Mutating a minibinder against a CatB-related O-acetyltransferase

The target is a CatB-related O-acetyltransferase from Bacillales.

Target sequence: MIFTSLKDSLRLFRNKRRFPNRIIESASIDKTAKINVNSVVKKGTSIFKNVMIGSNCLISNNVLVGPSVKIGDYSYVNSETKVFSGSIGKFCSISYGCQIGMSEHPTNYMSTSPYIYGENNIFNIPSYFDDIHSPPVIGNDVWIGVNAVILQGVKIGDGAIIAAGAVVNKDVPSYSIVGGIPANKIKDRYDEDTIETLLNLKWWDLPKEEILKLQNIFSKKEKWAEEFSSLKKFNNRIGK

Starting binder sequence: MSVEELIAEFFRVFDQAEAKEAEFNALEGDEGAADRREELYGQIMAHKQRLYALAEELEAKDPDAYDDLFEEFERKYFGR

The two are predicted to dock like this:
């Protein structure tokens, strides 16, 4: 029988009572955080205030989910990734060891040191720097490769792929693949007409029952034009 | 017990259990300490059951105080 530490035992006790019908291990979860059904949160993870985690998510081991971060349904965040700020859409695949939305320092002040401008500065006045950029916005069906860095101020479009080890310091168009330091576009995943069709369809927003009907076509691009036409007629019929 | 008494007792029992856990872990791999480690294990398990019972009673009496207890627990022992 495995000896569970006293501290882990108490975290498990609270997490099990707070989140029935979820698999929540020994993780530190702020009382204001919301975790939807069928989601899994693994050991060693810290979830901060006002975090919202959708349904059917996996937050793996030793992840940090910073204040006010939102993670959409069917997304996973793999071990050792830190999401300091931002939002992540549905069906995203965030690999190991990523750094997303880190705090900034002023680049146009005399100093970049928080001991000059920040909380508890040597002048004993309120902090006089807020981040230059807003938190990153990561769309739906995005794949972020191992050890990628996503800076504040960027929008990552739906269906984009961020290569392993990339440092993303500017917007990434939908269905593009970017890589490198700093990240630059490598290619589009599909031609312009296909990308437009996928962005109009927004299959990640369909009810689960409708997504299940697409099982045969996700890997078969040659069938998408016909099936998307059928889905478009269905969506128009039910009034959006 | 009052809400304040439940909270005080919870942290008192926790501190006792933590001290015994520290001794239990320090004796790991010491074959001459097998009887002491078994005794400590039993005491730690009893303290865990007591902590669960105190937490359950607190939750029933005052759900907000229960949540505040666990926020204090995280702050005190994990630096949050």

Every structure and every effect on binding described here is computed rather than measured.

Q: What does L6I+E71D do to the starting binder? Its Leu6 has no stable target contact, while Glu71, in helix 3, forms a salt bridge with target Arg14, touches Lys31 and lies near the like-charged Asp30.

A: Predicted affinity is about the same, so the starting design stays. The shorter Asp71 pairs with target Lys31 instead, and one salt bridge may compensate for the other.

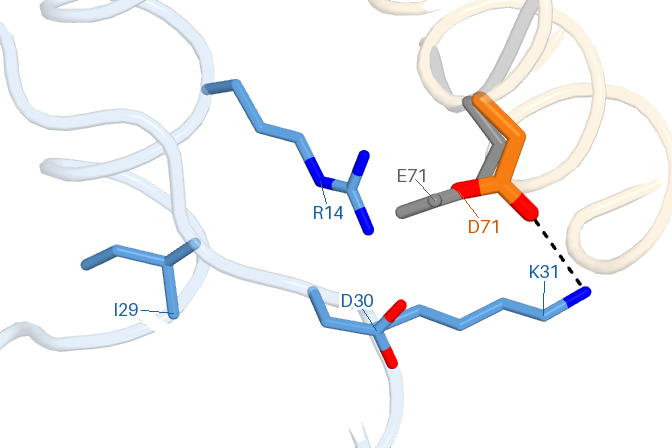
E71D, with the old side chain gray, the new one orange, and target Arg14, Asp30 and Lys31 blue. In every panel, a dashed line is a polar contact in that particular model; the text follows the consensus of the predictions, so the two can differ.

Q: How does Y41F+E57R fare? In binder helix 2, Tyr41 rests against target Phe3, and Glu57 makes no lasting contact.

A: Predicted affinity hardly moves, and neither mutation is kept. Phe41 meets target Met1 and Phe3, suggesting that the ring serves this greasy patch without a hydroxyl.

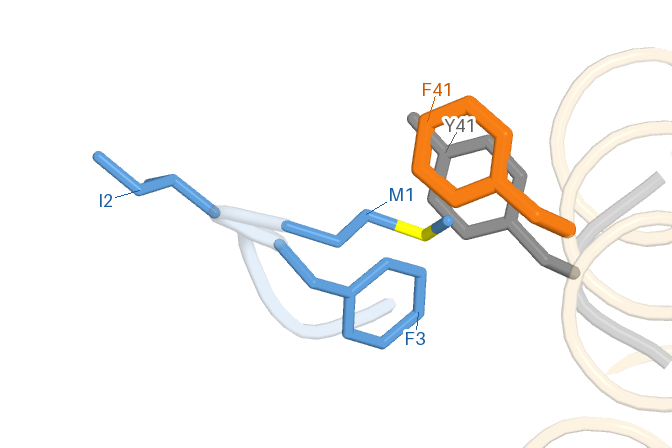
Y41F beside target Met1, Ile2 and Phe3.

Q: Binder Glu18, in helix 1, forms a salt bridge with target Lys7. What happens with E18R?

A: Predicted affinity is higher, making this the best design so far. Arg18 loses the salt bridge and only grazes target Leu6, so the contacts do not explain the gain.

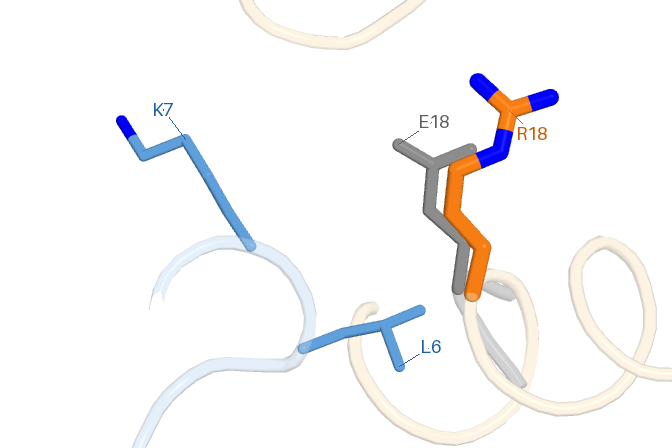
E18R beside target Leu6 and Lys7.

Q: With E18R in place, what does F70L do? Binder Phe70, in helix 3, lies against target Leu10 and Arg14.

A: Predicted affinity is much lower, and Phe70 stays. The mutant cannot be placed reliably on the target. Leucine is hydrophobic too, but probably cannot fill the space of the broad ring.

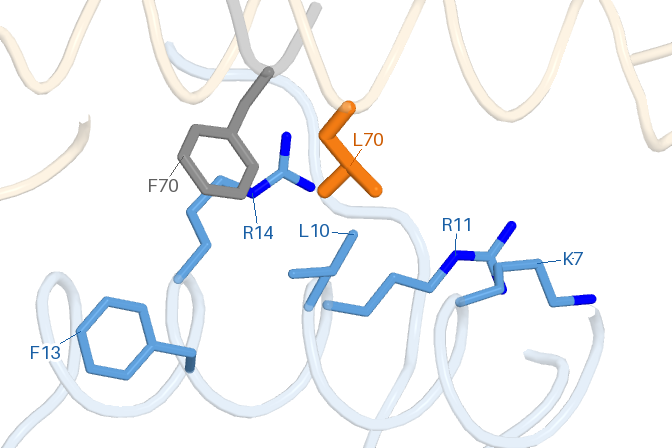
F70L with target Leu10, Phe13 and Arg14.

Q: What about E59W+F70Y? Binder Glu59, in helix 2, pairs with target Arg17, and Phe70 contacts target Leu10 and Arg14.

A: This mutant has lower predicted affinity and is dropped. Its binding position is uncertain. Removing an acid or pushing a hydroxyl into a nonpolar contact could each be responsible.

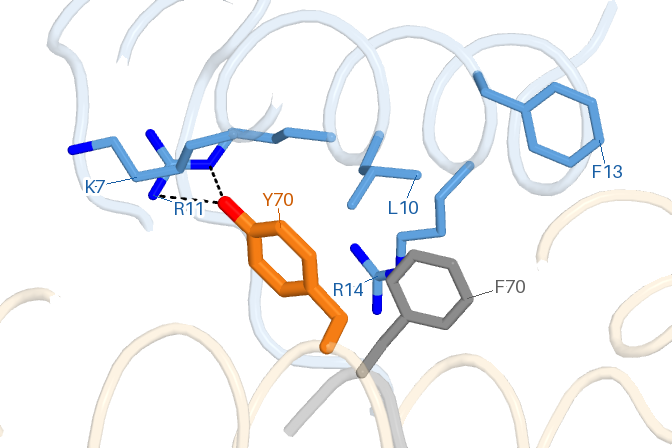
F70Y with target Leu10, Phe13 and Arg14.

Q: What follows from K48Q+E56N in helix 2? Binder Lys48 hydrogen-bonds to target Ser9 and the Thr4 backbone and touches Leu6. Binder Glu56 lies against target Phe13 and pairs with Arg17.

A: Predicted affinity is lower, so neither is retained. No dependable bound arrangement emerges. Both mutations remove a charge from a polar contact, and their effects cannot be separated.

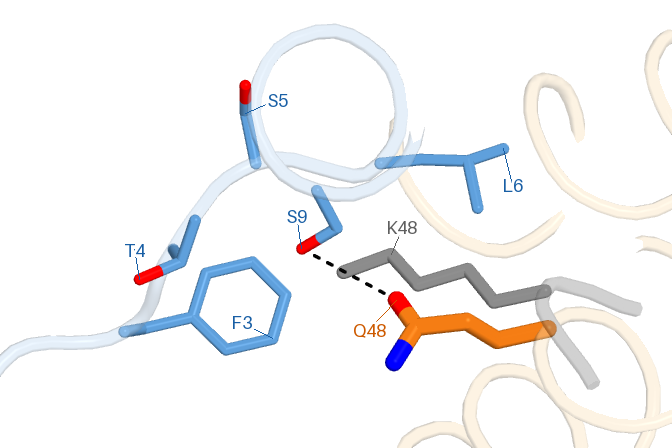
K48Q near target Thr4, Leu6 and Ser9.

Q: How does E56D+E71R compare? Binder Glu56 and Glu71 form salt bridges with target Arg17 and Arg14, respectively.

A: It is lower in predicted affinity and is set aside. The modelled complex is too uncertain to read, but Asp56 may fall short of its partner, or target Arg14 and Lys31 may repel Arg71.

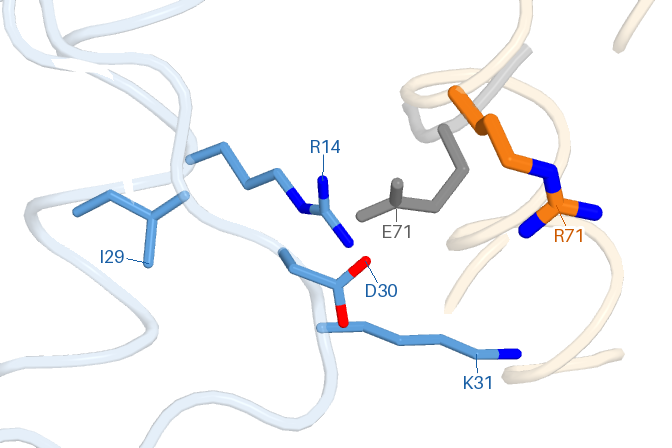
E71R near target Arg14, Asp30 and Lys31.

Q: What does F10R+F73L do? In the best design so far, Phe10 in helix 1 only brushes target Leu10, and Phe73 in helix 3 has no consistent contact.

A: Predicted affinity is higher, and both mutations join E18R. Arg10 still just brushes target Leu10, and Leu73 holds no contact. Elsewhere, binder Phe70 reaches target Arg11 while binder Glu71 loses its salt bridge, leaving no clear explanation.

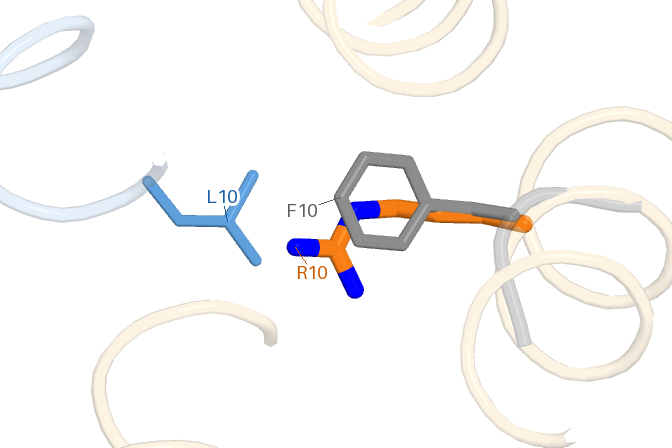
F10R beside target Leu10.

Q: Binder Asp15, in helix 1, has no regular partner on the target. What is the effect of D15L?

A: Predicted affinity is much lower, so Asp15 remains. The mutant has no trustworthy placement, and direct contacts do not account for the loss.

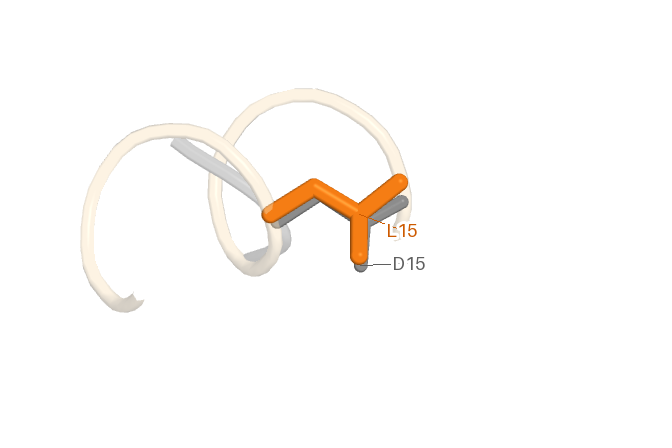
D15L overlaid on the earlier design's pose, with no target residue near enough to draw.

Q: What about Y66H+R80P? Binder Tyr66, in helix 3, skims target Phe13 and Arg14. The binder's terminal Arg80 hydrogen-bonds to target Ser28 and pairs with Asp30.

A: The pair gives lower predicted affinity and is discarded. His66 makes no stable contact, and Pro80 merely grazes target Ser46. Proline cannot supply arginine's charge or donate hydrogen bonds, which may contribute.

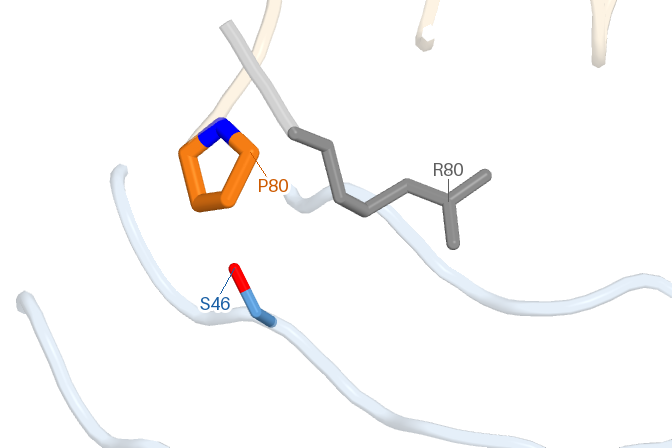
R80P near target Ser46, with the old binder overlaid on the new pose.

Q: How does R10F+M45E fare? Binder Arg10 lightly touches target Leu10, and Met45, in helix 2, has no lasting contact.

A: Predicted affinity is much higher, and the best design so far now carries E18R+M45E+F73L. The restored Phe10 packs against target Leu10, Glu45 just reaches target Phe3, and binder Glu71 regains its salt bridge to target Arg14. A ring plausibly suits leucine better than a charge does, but neither mutation can be credited alone, especially as Arg10 arrived in a favorable mutant.

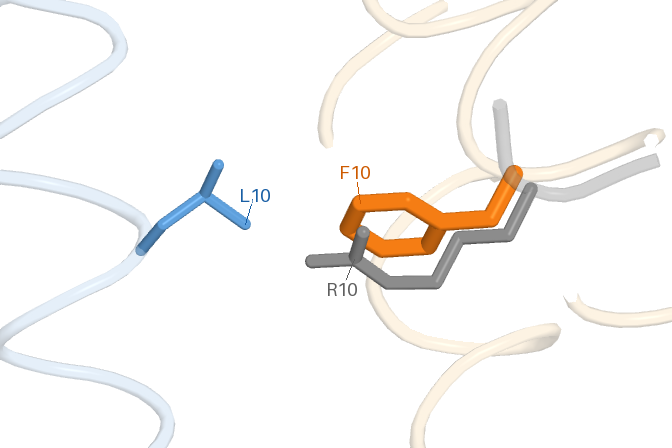
R10F beside target Leu10.

Q: What happens with A17I+E74K? Binder Ala17, in helix 1, sits against target Leu6. Binder Glu74, in helix 3, pairs with target Arg11 and hydrogen-bonds to Ser28.

A: Predicted affinity is much lower, and both are dropped. Lys74 loses those polar bonds and only skims target Ile29 and Asp30. Ile17 still meets target Leu6, but binder Glu21 and Lys48 stop packing there. Charge reversal and crowding may both contribute.

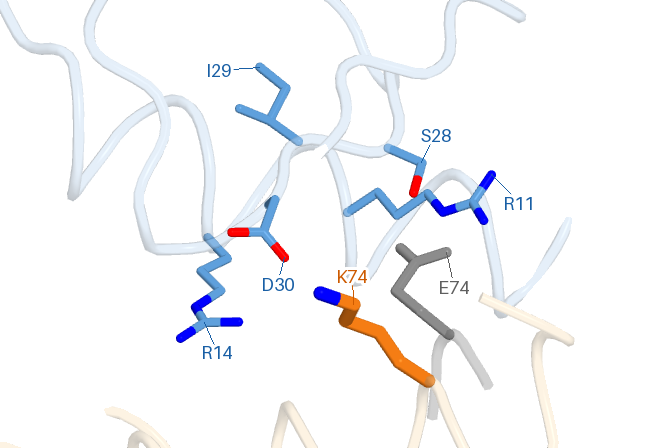
E74K with target Arg11, Ser28, Ile29 and Asp30.

Q: What does F24W+N25E do in helix 1? Binder Phe24 covers target Met1 and Phe3, while Asn25 scarcely reaches that same Phe3.

A: Predicted affinity is essentially unchanged, and neither is adopted. Trp24 keeps target Phe3 but not Met1, and Glu25 has no stable contact. The larger ring seems to add little.

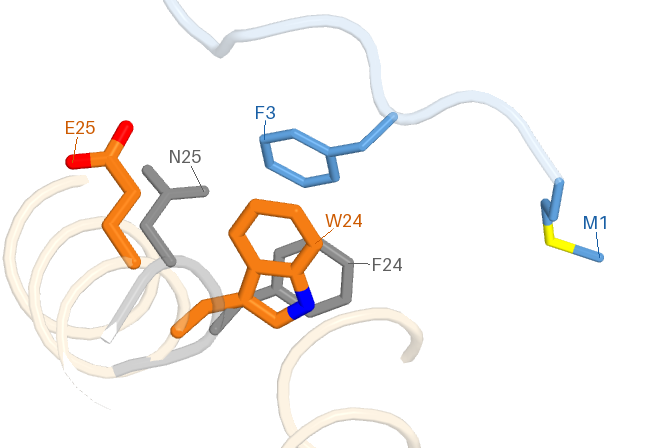
F24W+N25E beside target Met1 and Phe3.

Q: And F70E+R80K? Binder Phe70 now nestles among target Leu10, Phe13 and Arg14. Binder Arg80 bonds with target Ser28 and Asp30 and touches Ser46 and Phe48.

A: Much lower predicted affinity rules this mutant out. Glu70 forms a salt bridge with target Arg14 but leaves Leu10 and Phe13. Lys80 hydrogen-bonds to target Ser28 and the Ile47 backbone but loses Asp30. The new bonds apparently cannot replace what the two old residues provide.

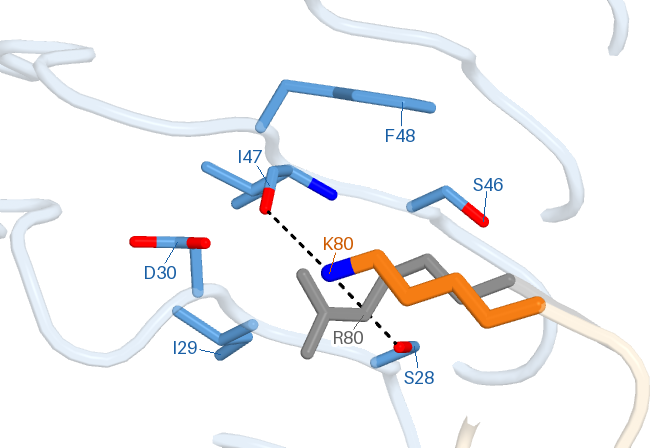
R80K with target Ser28, Asp30, Ile47 and Phe48.

Q: How does K48H+D67Q compare? Binder Lys48 contacts target Thr4, Leu6 and Ser9. Binder Asp67, in helix 3, pairs with target Arg14 and touches Lys31.

A: Predicted affinity stays level, and the best design so far stands. His48 keeps target Leu6 and the Ser9 hydrogen bond, while Gln67 hydrogen-bonds to target Arg14. Hydrogen bonding may be enough at these positions without a full charge.

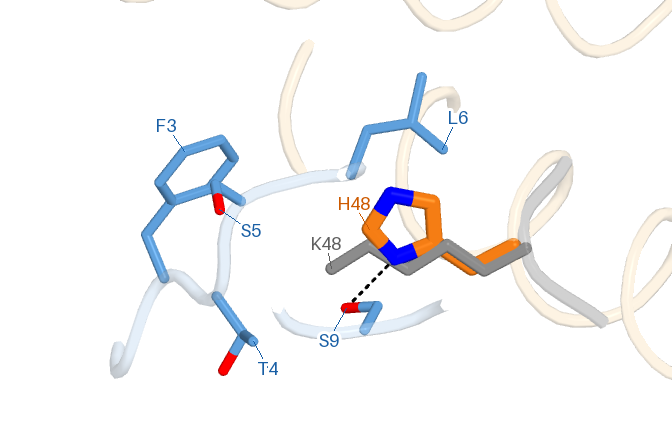
K48H near target Thr4, Leu6 and Ser9.

Q: What does F70Q do alone, replacing the binder ring that meets target Leu10, Phe13 and Arg14?

A: Predicted affinity is much lower, so Phe70 is retained. Gln70 touches only target Arg14, and binder Ala55 also loses target Phe13. Together with F70L, this suggests that the site needs both the shape and the nonpolar surface of phenylalanine.

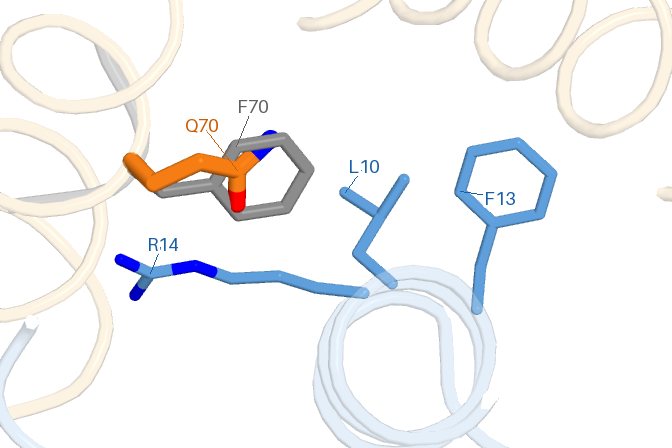
F70Q with target Leu10, Phe13 and Arg14.

Q: What about Q49P+Y52F in helix 2? Binder Gln49 has no consistent contact, and Tyr52 lies across target Leu10 and Phe13.

A: There is little change in predicted affinity, and neither is kept. Phe52 holds both contacts and adds target Ser9, so the hydroxyl looks dispensable. Proline often strains a helix, and binder Leu51 does lose target Leu10, but no net cost appears.

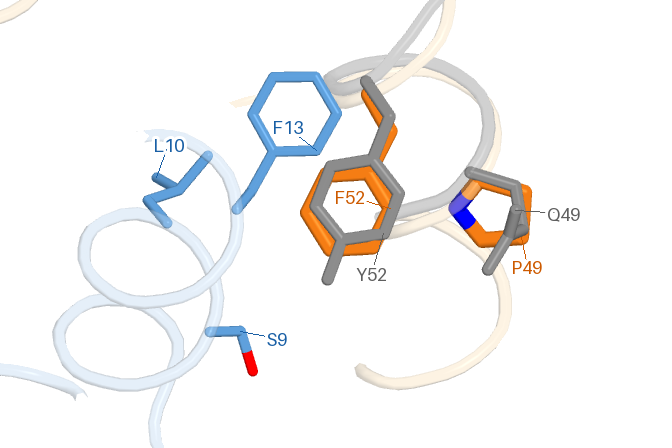
Q49P+Y52F with target Ser9, Leu10 and Phe13.

Q: What follows from A17I+D67L? Binder Ala17 touches target Leu6, and Asp67 pairs with target Arg14 and rests against Lys31.

A: Predicted affinity is lower, and the mutant is set aside. Leu67 only grazes target Arg14 and, unlike glutamine, offers no side-chain hydrogen bond. Ile17 touches target Leu6 while binder Glu21 and Lys48 again lose their packing there, so either mutation could be responsible.

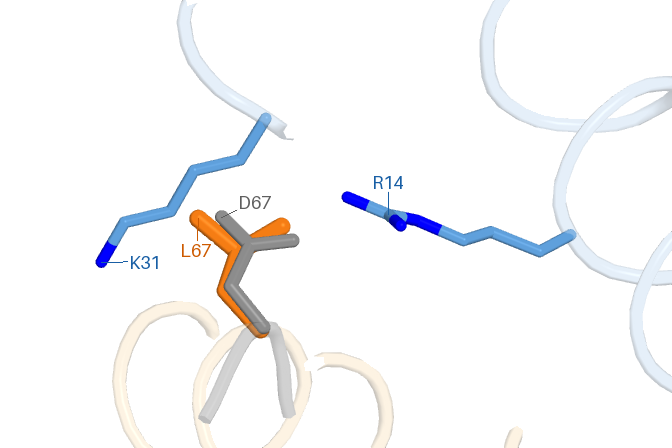
D67L beside target Arg14 and Lys31.

The best design overall carries E18R+M45E+F73L, and its predicted affinity is much higher than that of the start.

Final binder sequence: MSVEELIAEFFRVFDQARAKEAEFNALEGDEGAADRREELYGQIEAHKQRLYALAEELEAKDPDAYDDLFEELERKYFGR

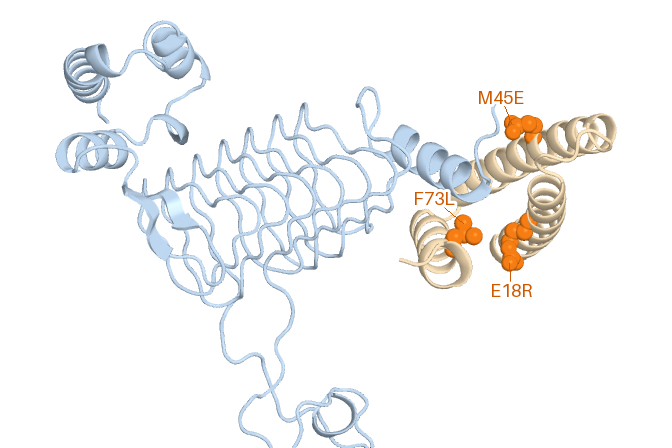
The final complex, with the target pale blue, the binder pale orange, and the side chains of E18R+M45E+F73L as orange spheres.

The predictions favor a hydrophobic center with a largely acidic rim. The clearest preference is for binder Phe70 against target Leu10, Phe13 and Arg14, with binder Phe10, Phe14, Leu51, Tyr52 and Ala55 completing the cover over target Leu6, Leu10 and Phe13. Binder Phe24, Tyr41 and Ile44 gather around target Phe3. Other aromatic rings appear acceptable at binder positions 24, 41 and 52, while position 17 seems best kept small.

Around this center, binder Glu56 and Glu59 pair with target Arg17, Asp67 and Glu71 with target Arg14, Asp68 with target Lys31, and Glu74 with target Arg11. Binder Arg80 answers target Asp30, and lysine or histidine at binder position 48 hydrogen-bonds to target Ser9. The predictions also favor the design with Arg18, Glu45 and Leu73, though these make little direct contact. They disfavor replacing Phe70 or putting leucine at position 15 and, on the less certain evidence of paired mutations, placing positive charges at 71 or 74 or nonpolar residues at 67 or 80.